Side-chain replacements in a minibinder against a Pseudomonas DUF1652 protein

A site that mixes nonpolar side chains with hydroxyls and charges poses a chemical problem: a binder has to cover the oily surface without leaving polar groups stranded away from water. The site here is mostly helical and belongs to a DUF1652 domain-containing protein from Pseudomonas.

Target sequence, possibly one domain of the protein: MTISLLELRHIIETGFLPLECRCTSTSPNELTVEIINRATGANLMVAGIDVATLGTSRAISEMIGTLRKEFESVAYSDRATHLR

Starting minibinder, 83 residues: SKEKEKRLKELKQELKNLKKKLKFLESPKAMEKLKKQVAGAPSPGPPSPSMQAFLLEFMKDDIEVQIEVTKEKIAKVEAEINQ

The two are predicted to dock like this:
Amino acid sequence: MTISLLELRHIIETGFLPLECRCTSTSPNELTVEIINRATGANLMVAGIDVATLGTSRAISEMIGTLRKEFESVAYSDRATHLR
Amino acid sequence: SKEKEKRLKELKQELKNLKKKLKFLESPKAMEKLKKQVAGAPSPGPPSPSMQAFLLEFMKDDIEVQIEVTKEKIAKVEAEINQ
């Protein structure tokens, strides 16, 4: 991995825009990603993300894509309030 | 039946929206939009040379993943229309 943990967290948070994302580190090897829609209260929190699996830009992009899909499922269940 | 016709209309509209999204993602405008989004995001400081290179690859890969996901959604909708 050629980027720092701080840079990795920044890429992840930026990759979720315009969704609000909070990426935190509980250890040098583990991240937690929280995706939030403040208008609806919808959120998705995924812990236990192994930093070793995020050593390439492609791996990071695929993880973001997976979590966006999961968040869409949560947001869909809230659609009667604010999502469409 | 009316119910089947309504569902088919909804699926065809979704397919149209997905194909429009795919066309945008495959155009140069997708990268332009993503570059503006990245440039506007809060930053921890000037990017290192390694970070600059990584960001460029990341933006390319992000668009490619979105294309793949959109194509998967299109395939699912087409299968449902043709069932």

All structures and binding outcomes here are computational estimates, and none has been measured. Each trial makes replacements in the working design, the best binder so far, and is compared with it.

Trial 1 is F54V+E57H+D61N, in binder helix 3. Phe54 sits among target Ile3, Ile11, Thr56, Ser57 and Ile60. Binder Glu57 grazes target Ser57, while binder Asp61 hydrogen-bonds to that serine and the backbone of target Arg58. The result is a far poorer predicted binder and is dropped. It cannot be placed reliably on the target, so contacts cannot show which replacement is responsible.

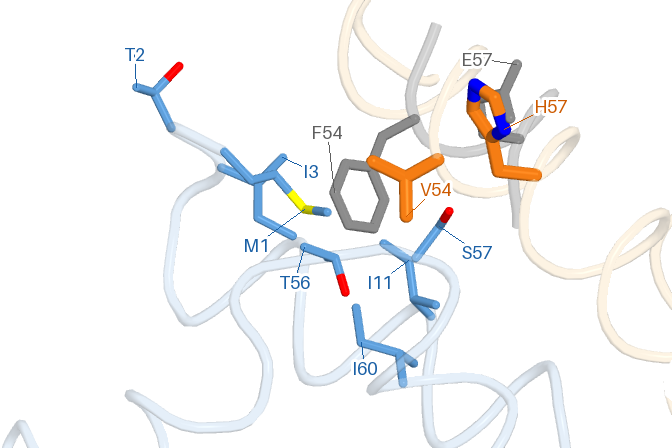
F54V and E57H near target Ile3, Ile11, Ser57 and Ile60, with old side chains gray, new ones orange and target residues blue. Here and below, any dashes link polar atoms that lie close in one sampled model; a bond that most other predictions lack is treated as absent in the text.

Trial 2, E57F+F58Y+E68Q, changes the same helix. Besides Glu57, it replaces Phe58, which rests on target Ile11, Gly15, Ile60, Ser61 and Ile64, and Glu68, which forms a salt bridge with target Arg58. The set is expected to hurt badly, and no dependable complex emerges. A hydroxyl in nonpolar surroundings and a lost charge pair are both possible costs.

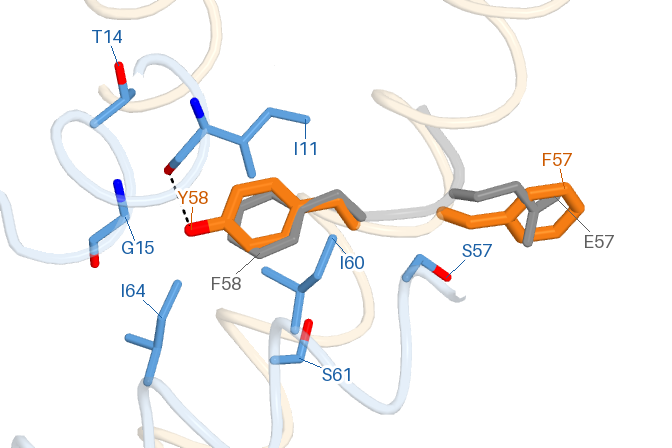
F58Y and E57F with target Ile11, Gly15, Ser57, Ile60 and Ile64.

Trial 3 is L55F+D61T+E68D. Leu55, also in helix 3, brushes target Ile11, and both acids engage target Arg58. Predicted binding is much poorer, with the binder's placement uncertain. The shorter Asp68 may not reach the arginine, but that effect is not isolated.

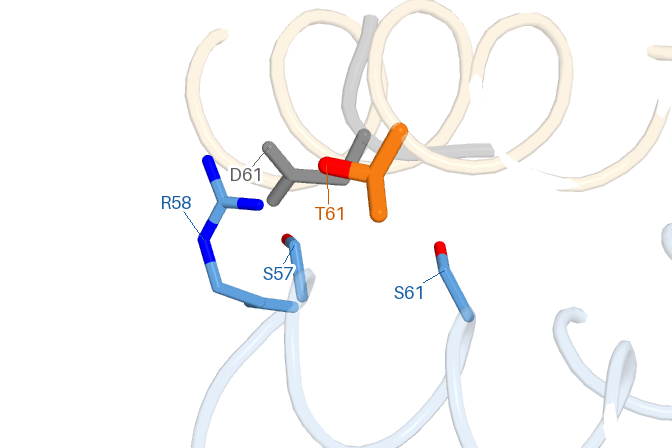
D61T beside target Ser57, Arg58 and Ser61.

Trial 4, S43N+D61A+E68Q, replaces those two acids and a loop serine that skims target His10. This is a poorer predicted binder. Binder Asn43 and Gln68 hold no steady contact, and Ala61 only grazes the target. Backbone hydrogen bonds to target Ser57 appear elsewhere, but apparently do not make up for the acids' lost interactions.

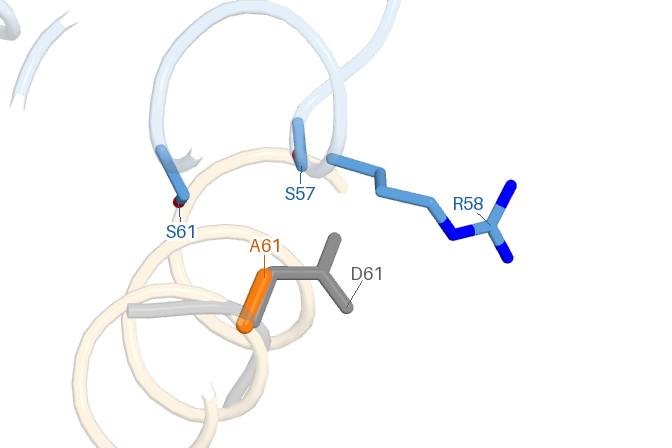
D61A with target Ser57, Arg58 and Ser61.

Trial 5 makes F54Q alone, replacing the ring that lies against target Ile3, Ile11 and Ile60. It is expected to hurt greatly, and the model finds no convincing bound arrangement. The isoleucine cluster probably needs a broad nonpolar partner, which a flexible amide cannot supply.

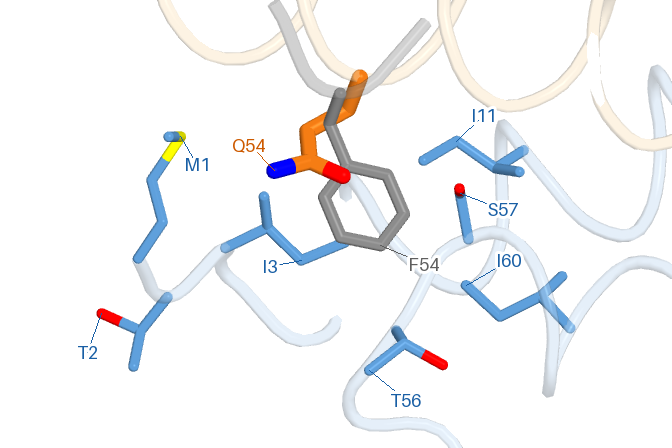
F54Q among target Ile3, Ile11, Thr56, Ser57 and Ile60.

Trial 6 is E68Q, at the binder's salt bridge to target Arg58. The variant is a poorer predicted binder, so the starting sequence remains the working design. Gln68 hardly meets the arginine. Since glutamine is about the size of glutamate, the charge is likely what matters.

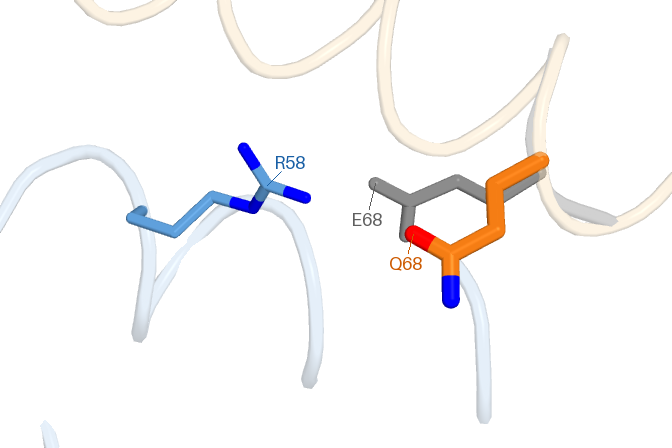
E68Q opposite target Arg58.

Trial 7 is A41F+M51Y+E57Q. Binder loop residue Ala41 lightly touches target Thr14 and Leu17, Met51 in helix 3 lies against target Glu7 and Ile11, and Glu57 grazes target Ser57. The combination is a better predicted binder and becomes the working design. Phe41 spreads over target His10, Glu13, Thr14 and Leu17. Tyr51 keeps methionine's contacts and hydrogen-bonds to target His10, while Gln57 settles against the serine. The rings plausibly help by covering more surface, though the credit cannot be divided.

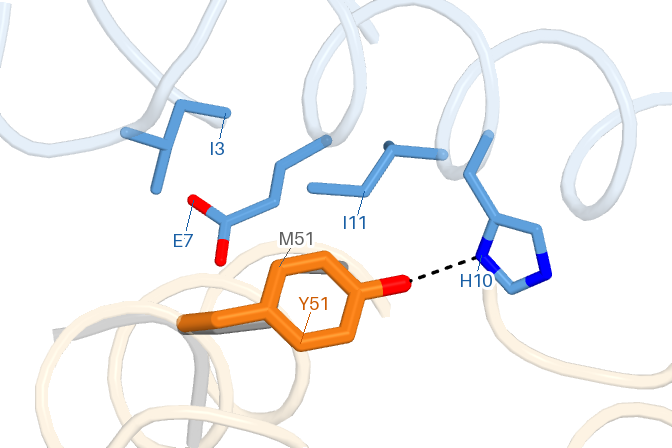
M51Y with target Ile3, Glu7, His10 and Ile11.

Trial 8, K21L+F54V+F58I, replaces a helix 1 lysine with no steady contact and both phenylalanines over target Ile11 and Ile60. A far poorer predicted binder results, with no reliable docking. Smaller, branched side chains may leave the isoleucines uncovered, consistent with the sensitivity of binder position 54 in trial 5.

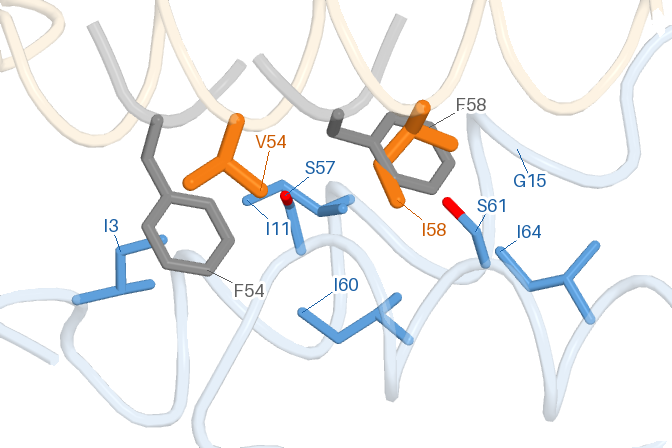
F58I and F54V facing target Ile3, Ile11, Ile60 and Ile64.

Trial 9 is K21D+Y51L+E68Q. Lys21 has no steady partner, Tyr51 meets target Glu7, His10 and Ile11, and Glu68 pairs with target Arg58. These replacements are expected to hurt. Leu51 retains only target Glu7, and the salt bridge disappears. E68Q was unfavorable alone, so the loss says little about the tyrosine's worth.

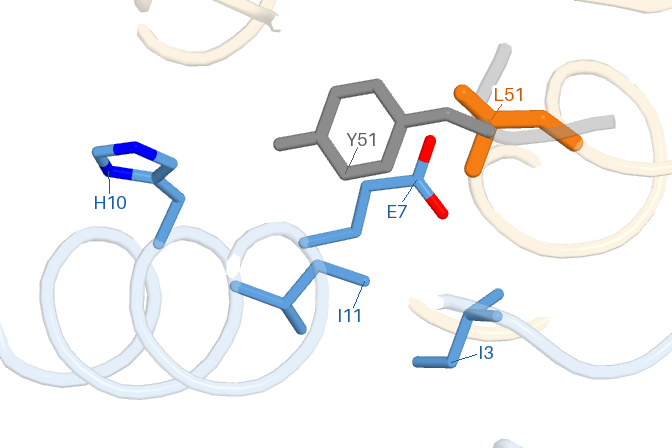
Y51L near target Glu7, His10 and Ile11.

Trial 10 makes G45F, at a binder loop glycine with no consistent target contact. The replacement is expected to help and is carried forward. Phe45 lies across target Leu6, Glu7 and His10, and binder Phe41 and Ser43 gain backbone hydrogen bonds with that histidine. The added coverage seems to outweigh losing binder Pro44's contact with target Leu6 and binder Ser48's hydrogen bond to target Glu7.

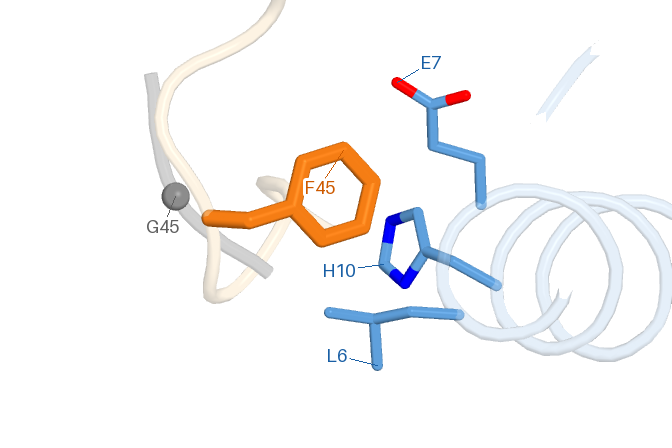
G45F beside target Leu6, Glu7 and His10.

Trial 11 is P42N+F45Y+F58T. In the binder loop, Pro42 brushes target His10 and Phe45 covers target Leu6, Glu7 and His10, while Phe58 rests on the target isoleucines. Predicted binding falls sharply. Tyr45 keeps only target Leu6, Thr58 loses target Ile60 and Ile64, and the loop's backbone hydrogen bonds to target His10 vanish. The cost could arise in the loop, the helix or both.

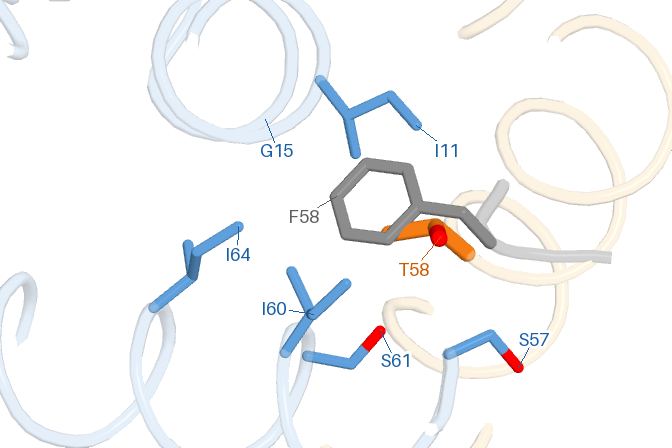
F58T with target Ile11, Ile60, Ser61 and Ile64.

Trial 12, D62L+Q66M+V69N, falls in binder helix 3. Asp62 has a backbone hydrogen bond with target Ser61, Gln66 has no steady contact, and Val69 leans on target Lys69. This is a better predicted binder and the new working design. Leu62 keeps the hydrogen bond and nestles against target Gly15, Ser61 and Ile64. Met66 finds no partner, Asn69 still meets the lysine, and binder Lys73 loses its salt bridge to target Glu72. Exchanging a charge for leucine beside nonpolar surface is the likeliest benefit, though it is not tested alone.

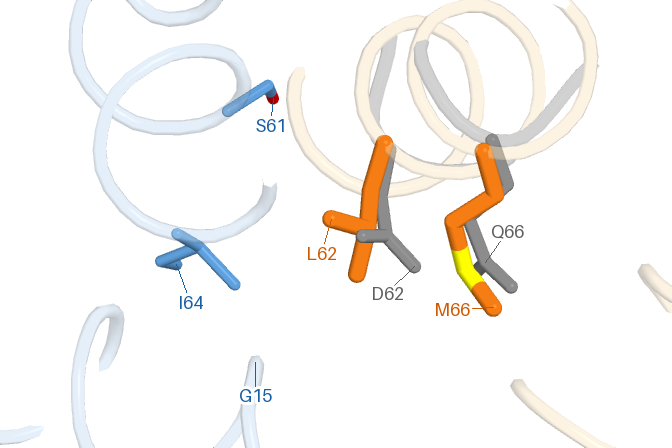
D62L and Q66M with target Gly15, Ser61 and Ile64.

Trial 13 is F58A, replacing the ring that touches target Ile11, Gly15, Ile60, Ser61 and Ile64. Predicted binding is about the same, and Phe58 stays. Ala58 touches target Ser57 and keeps the backbone hydrogen bond with target Ser61. The contacts do not explain why losing so much packing costs so little. The result cautions against blaming binder position 58 for trials 2, 8 and 11.

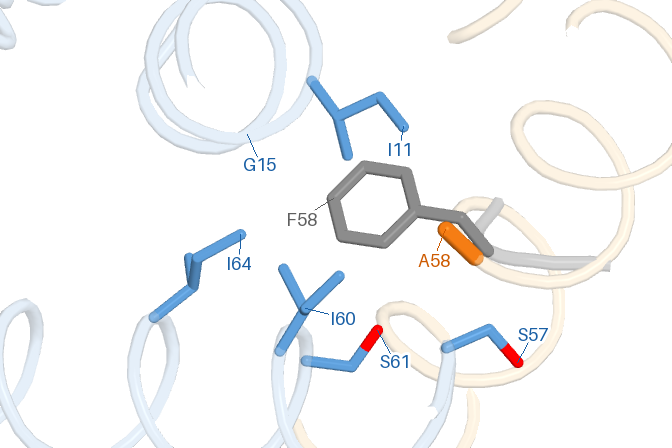
F58A among target Ile11, Ser57, Ile60, Ser61 and Ile64.

Trial 14 is F41L+P44L+N69W. Phe41 spans target His10, Glu13, Thr14 and Leu17, its loop neighbor Pro44 touches target His10, and Asn69 meets target Lys69. Together they are expected to hurt severely. Leu41 reaches only target Thr14 and Leu17, and binder positions 41, 43 and 44 all lose the histidine. Trp69 adds contact with target Glu72. As in trial 11, a loosened loop is a plausible cause.

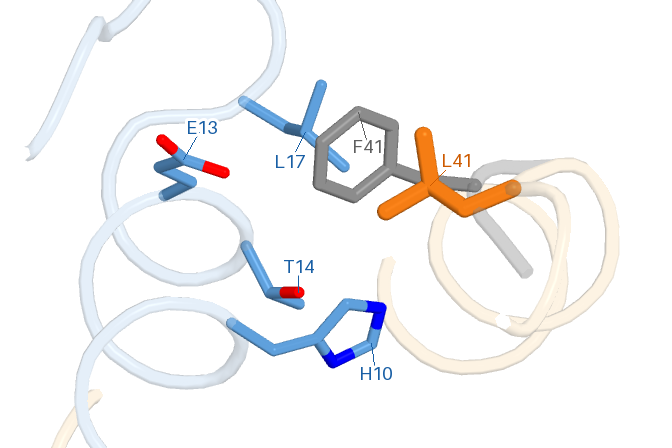
F41L with target His10, Glu13, Thr14 and Leu17.

Trial 15, F41Y+P47S+Q57E, changes that same ring, a loop proline without steady contact, and a glutamine that now only skims target Ser57. Predicted binding is essentially unchanged, and the set is not kept. Tyr41 preserves the ring's contacts and adds a hydrogen bond to target Glu13. That bond may merely substitute for bonds to water.

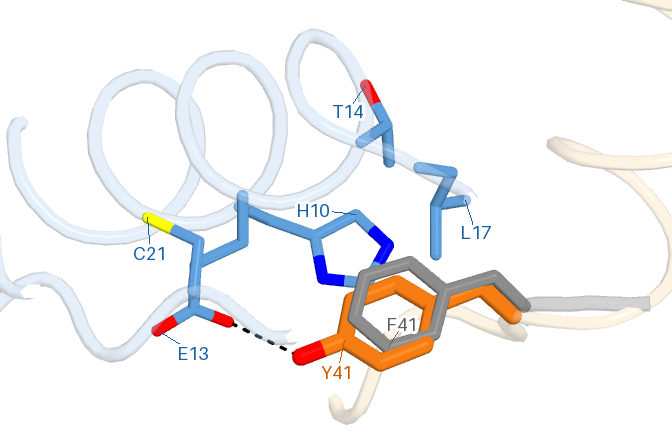
F41Y beside target His10, Glu13, Thr14 and Leu17.

Trial 16 makes N69V, restoring the starting residue where asparagine touches target Lys69. The variant is neither a better nor a poorer predicted binder, so Asn69 stays. Val69 touches the same lysine, and binder Lys73 regains its salt bridge with target Glu72. This suggests that V69N contributed little to trial 12.

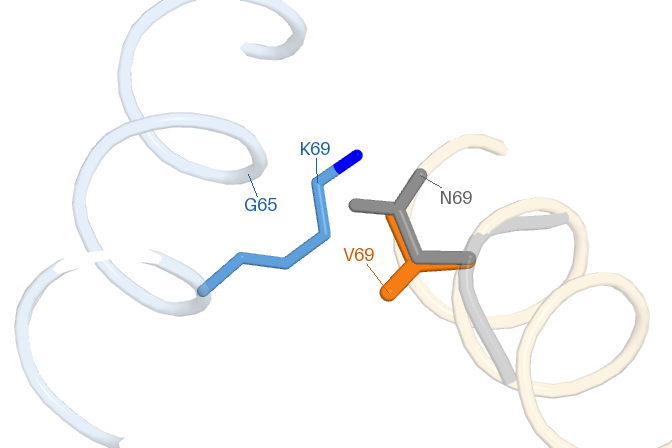
N69V near target Gly65 and Lys69.

The best design overall comes from trial 12 and carries A41F+G45F+M51Y+E57Q+D62L+Q66M+V69N. It is a far better predicted binder than the start, with a confidently modelled interface.

Final sequence: SKEKEKRLKELKQELKNLKKKLKFLESPKAMEKLKKQVAGFPSPFPPSPSYQAFLLQFMKDLIEVMIENTKEKIAKVEAEINQ

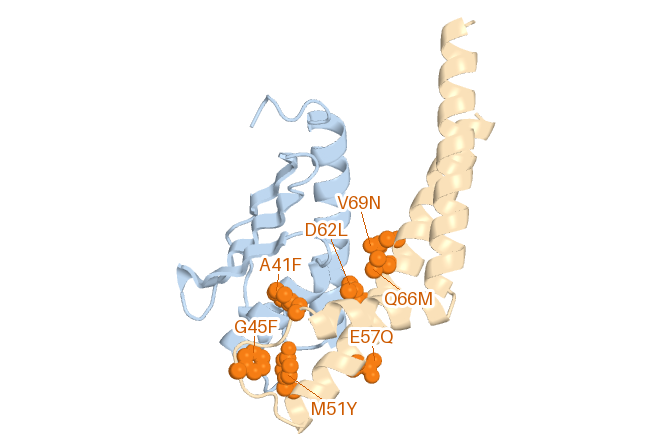
The final complex, with the target pale blue, the binder pale orange and side chains that differ from the start as orange spheres.

The predictions favor a binder that covers the target's isoleucines and surrounds its His10. In binder helix 3, that means a large nonpolar ring at position 54, against target Ile3, Ile11 and Ile60, and probably leucine at 62, beside target Ile64. In the binder loop, they favor phenylalanine at 45 and either phenylalanine or tyrosine at 41. Binder Tyr51 fits over target Glu7 and Ile11, although its hydrogen bond to the histidine is absent from the final model.

On the polar side, the predictions favor glutamate at binder position 68, opposite target Arg58. Binder Asp61 also looks worth keeping for its hydrogen bonds, though it is only ever changed alongside other residues. Binder position 58 tolerates alanine, and 69 accepts valine or asparagine. The changes to avoid, on these predictions, are a polar replacement for Phe54, neutralizing Glu68, and combinations that pull the loop away from target His10.